Engineer: A tyrosine in one of the target's loops stands out at this site. The target is YtfP, a putative gamma-glutamylcyclotransferase family protein from Filomicrobium.

Target sequence: MSEDDRYHLFVYGTLMRAASGALGARERQRLACGATTLGAAWVTGQLYDLGGYPGAVLADENRGVVVHGEVMRLADPDAVFRWLDPYEDVTPGGSPSDLYRRILTCATLANGTRRGCWIYTLRRAPDGLKVLSNGRWQ

Starting nanobody, numbered sequentially along the chain: QVQLQESGGGLVQAGGSLRLSCAASGYTGIFSYNGWYRQAPGKEREFVAAIIKGGNTNYADSVKGRFTISRDNAKNTVYLQMNSLKPEDTAVYYCAAWGSDLTSSIYWGQGTQVTVSS

Analyst: That is target Y53, which meets the binder's CDR2, while CDR3 reaches the target's loops around P96 and R124. All structures and outcomes here are computed, with none checked by experiment. Each step is compared with the best design so far, the reference.

Engineer: I'm curious whether I52F/N56A leaves the target bound more firmly than the reference does.

Analyst: No, less firmly, by prediction. In CDR2, I52 rests against target Y53, D89 and L99, and N56 hydrogen-bonds with Y53 and the Y87 backbone. The variant has no reliable pose, but a bulkier ring or the missing amide could be responsible.

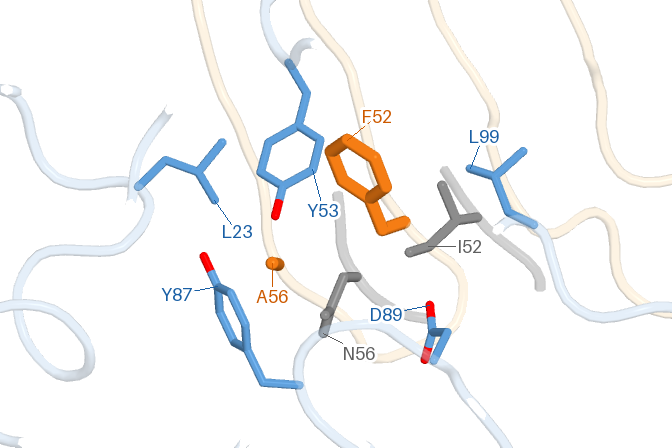
I52F/N56A near target Y53, Y87, D89 and L99, with old side chains gray, new ones orange and target residues blue. Only one of the repeated predictions is pictured each time, with dashes for its possible hydrogen bonds; some don't hold up in repeat predictions, and the text doesn't count them.

Engineer: Assuming I30S/S104L were built, would it beat the reference at binding?

Analyst: Probably not; it is predicted to fall short. CDR1's I30 only grazes target S97, and CDR3's S104 pairs backbones with target D127. Leucine could in principle keep that bond, and with the pose uncertain, the contacts don't explain the loss.

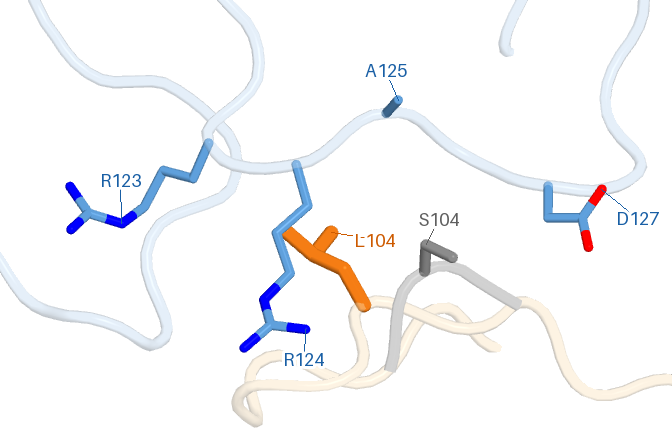
S104L laid onto the reference pose, near target R124, A125 and D127.

Engineer: With I52W, would the binder hold on more firmly?

Analyst: No, the prediction is less firmly, with no dependable pose. Here position 52 changes alone, suggesting that the space between target Y53, D89 and L99 suits isoleucine better than a large indole.

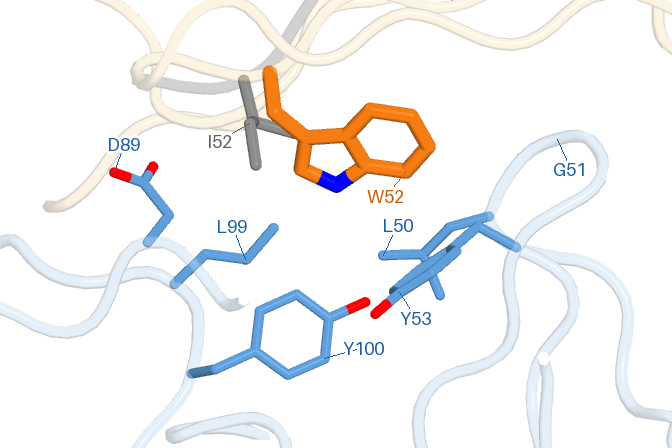
I52W among target Y53, D89 and L99.

Engineer: How does I52V/D101R affect the thermodynamic favourability of binding?

Analyst: It is predicted to go down. Valine shortens I52, while arginine reverses the charge of CDR3's D101, which lies against target P96 and S97. Lost packing or repulsion from nearby target R124 might contribute, but the new contacts are unresolved.

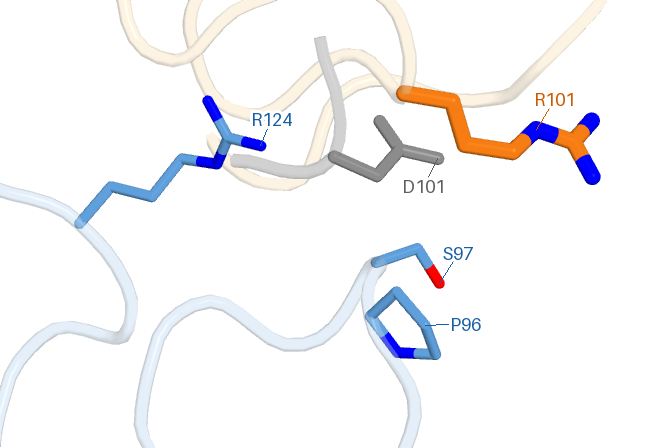
D101R laid onto the reference pose, near target P96, S97 and R124.

Engineer: Does D101F leave the target more firmly bound?

Analyst: No, less firmly in the model, which cannot place it reliably. Both replacements tried for D101 are larger and uncharged or positive, so a small acidic residue may suit the spot beside target P96 and S97.

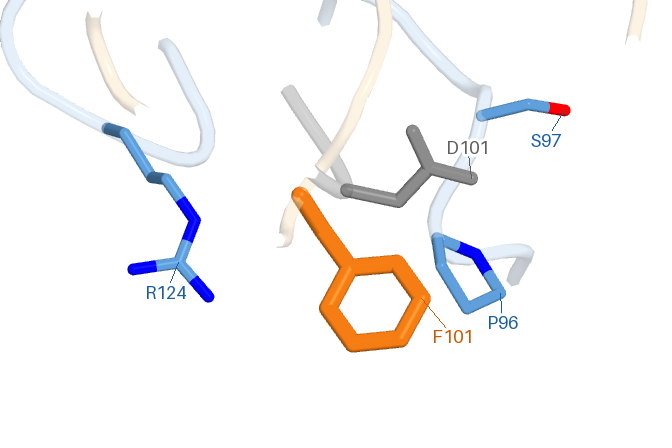
D101F beside target P96, S97 and R124.

Engineer: If G54N/N56Y were built, would it outdo the reference?

Analyst: Probably not; weaker binding is expected, and the pose is uncertain. CDR2's G54 bonds to target D89 through its backbone. As with alanine, tyrosine removes the N56 amide that reaches the target's Y87 backbone, though neither step isolates that loss.

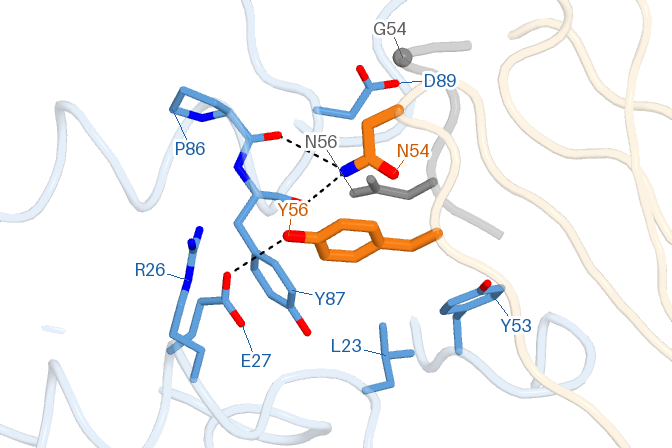
G54N/N56Y near target Y53, P86, Y87 and D89.

Engineer: Had L102Y/S105R been chosen, would the grip be firmer?

Analyst: No, looser, according to the prediction. In CDR3, L102 makes a backbone hydrogen bond to target R124, and S105 skims target D127. Arginine might seem a natural partner for that aspartate, but no trustworthy pose emerges to show a salt bridge.

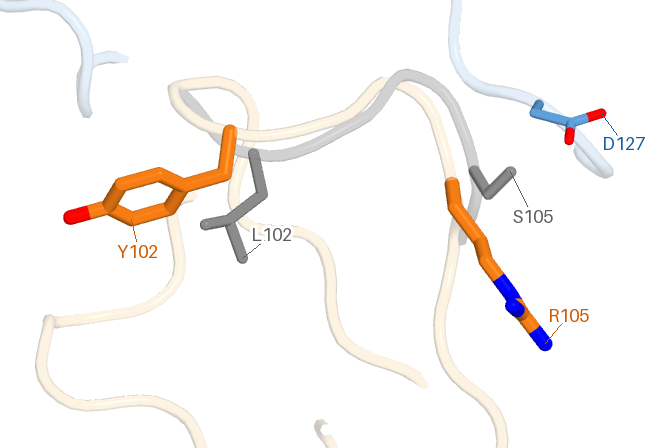
L102Y/S105R with target D127.

Engineer: What does S32T/L102F do to the favourability of binding?

Analyst: It goes down in the model. CDR1's S32 hydrogen-bonds to the target's S97 backbone and touches L99. Threonine's extra methyl may crowd that spot, or a ring at binder position 102 may fit poorly. The pose is too doubtful to say.

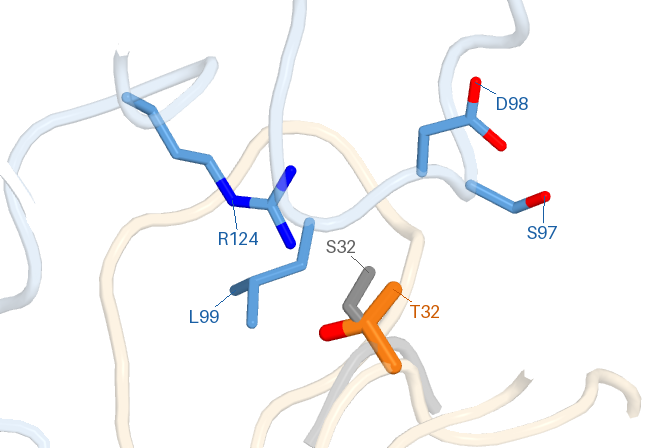
S32T near target S97, D98, L99 and R124.

Engineer: I'd like to know whether S105N binds the target more firmly.

Analyst: No, about as firmly, by prediction, so the reference stays. Asparagine, like serine, hardly reaches target D127. The backbone bond from binder L102 to target R124 disappears without evident cost.

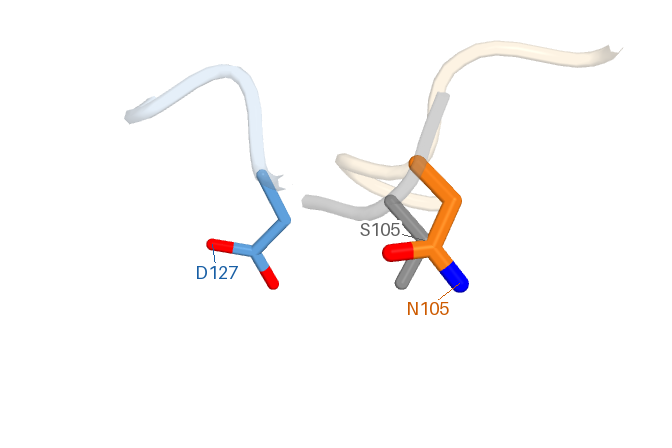
S105N beside target D127.

Engineer: Assuming S32W/W98F were made, would it beat the reference?

Analyst: Probably not; it falls short in the prediction, without a reliable pose. CDR3's W98 spans target L50, L99, L122, R124 and P126, and phenylalanine offers less surface. Tryptophan also removes the S32 hydroxyl and adds bulk, so either substitution could hurt.

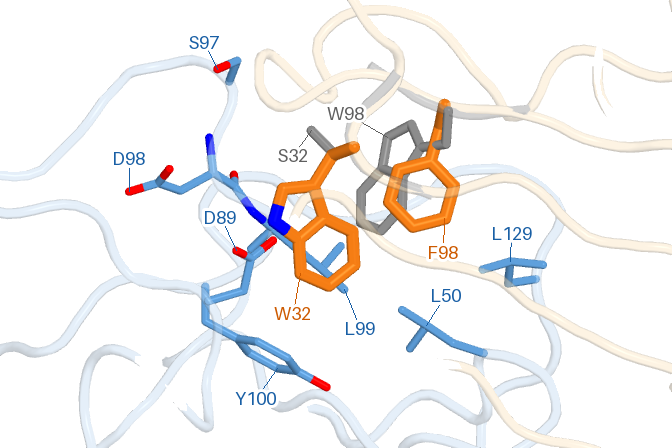
S32W/W98F laid onto the reference pose, near target L50, S97, D98 and L99.

Engineer: Would I106H give a firmer hold?

Analyst: No, a weaker one is predicted. CDR3's I106 pairs backbones with target D127 and lies against G128 and L129. The variant's placement is uncertain, but the more polar histidine may be a poor neighbour for that leucine.

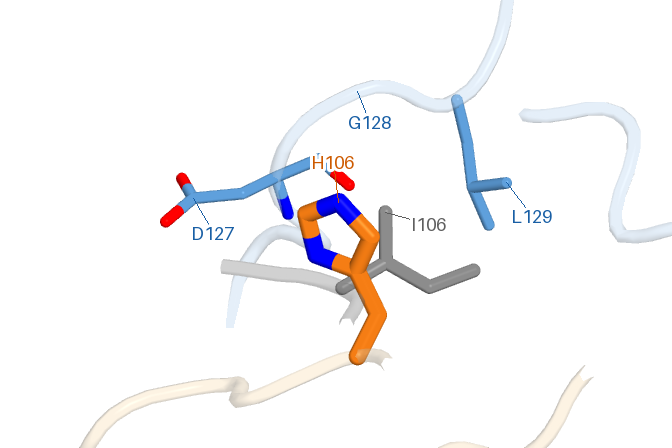
I106H beside target D127, G128 and L129.

Engineer: How is the favourability of binding affected by G54S/I106Y?

Analyst: It is predicted to rise greatly, and this becomes the reference. S54 keeps glycine's backbone bond to target D89 and adds packing there. Y106 retains the D127 bond and L129 contact, gives up G128, and hydrogen-bonds to the target's L50 backbone. Binder Y33 also gains contact with target G51. Tyrosine plausibly offers a nonpolar face and a reach that histidine lacks, but the credit belongs to the pair.

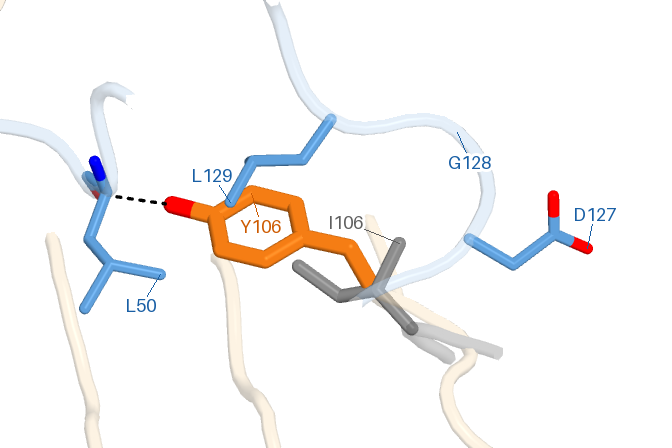
I106Y near target L50, D127, G128 and L129.

Engineer: Does T103S leave the target bound more firmly than this reference does?

Analyst: No, the modelled hold is about the same, and the substitution is not kept. Both residues at this CDR3 position only brush target R124, so threonine's methyl seems to matter little.

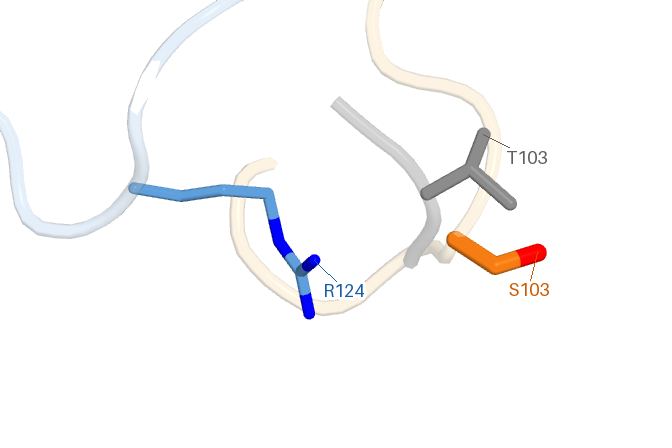
T103S beside target R124.

Engineer: Were S105I built, would it bind better than the reference?

Analyst: Most likely, yes; it is predicted to improve and becomes the reference. Isoleucine still scarcely touches target D127, so direct contact doesn't explain it. Elsewhere, binder Y37 gains a bond to the target's G51 backbone, S104 meets target R124 and Y106 meets target L50, while D101 loses a backbone bond to target P96. A branched side chain may settle CDR3 in a way serine and asparagine do not.

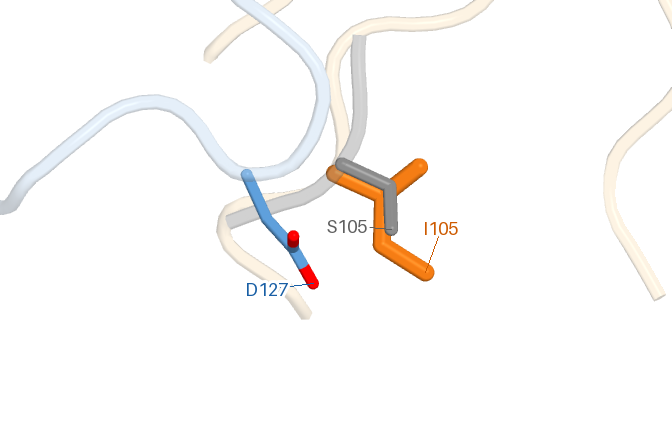
S105I beside target D127.

Engineer: Had G99A/S100T been chosen, would the binder hold on more firmly?

Analyst: Yes, more firmly, by prediction, and both are carried forward. CDR3 position 99 makes no lasting target contact either way. T100 keeps serine's backbone bond to target R124 and bonds to the P96 and D98 backbones, as S100 does in the starting design but not in the reference. Binder D101 regains its P96 bond and touches S97, and T103 bonds to R124. Three contacts go: binder Y33 with target Y53, Y37 with G51, and W98 with L50. The added methyl groups may stiffen the loop, though their effects can't be separated.

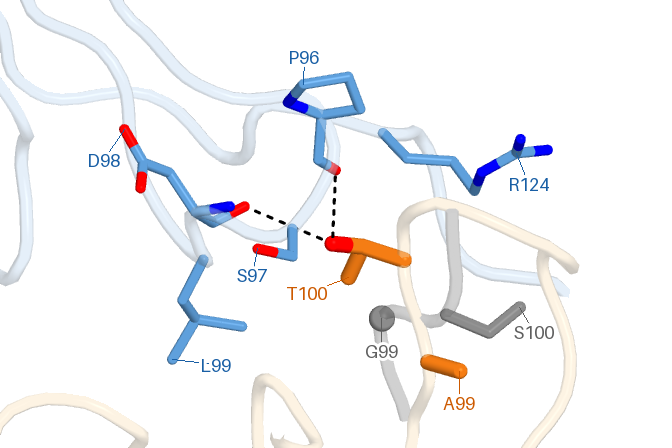
G99A/S100T near target P96, S97, D98, L99 and R124.

Engineer: Which design is best overall?

Analyst: The one carrying G54S/G99A/S100T/S105I/I106Y, predicted to bind far better than the start, with a confidently modelled interface.

Final sequence: QVQLQESGGGLVQAGGSLRLSCAASGYTGIFSYNGWYRQAPGKEREFVAAIIKSGNTNYADSVKGRFTISRDNAKNTVYLQMNSLKPEDTAVYYCAAWATDLTSIYYWGQGTQVTVSS

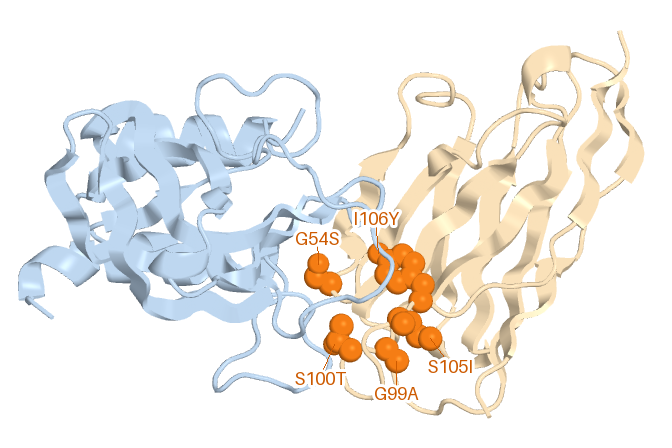
The final complex, with the target pale blue, the binder pale orange and side chains that differ from the start as orange spheres.

Engineer: So what does this target want from a binder?

Analyst: The predictions favor nonpolar packing combined with hydrogen bonds to the target's loop backbones. Target L50, G51 and G52 take the binder's aromatic Y33, Y37 and F47. Target Y53 is surrounded by binder A50, I52, N56 and N58, while binder K53 forms a salt bridge with target D98, and W98 covers target L99, R124 and P126.

Small hydroxyl side chains suit binder positions 32, 54 and 100, facing target S97, D89 and the P96 to D98 backbone respectively. Isoleucine is favored at 105, and tyrosine at 106, bridging target L50 and L129. The support for S54, A99, T100 and Y106 comes from paired substitutions.

The clearest things to avoid are tryptophan at 52, phenylalanine at 101 and histidine at 106, each predicted to weaken binding alone. Replacing S32, N56, W98 or L102 also looks unfavorable, though each is only tried alongside another substitution.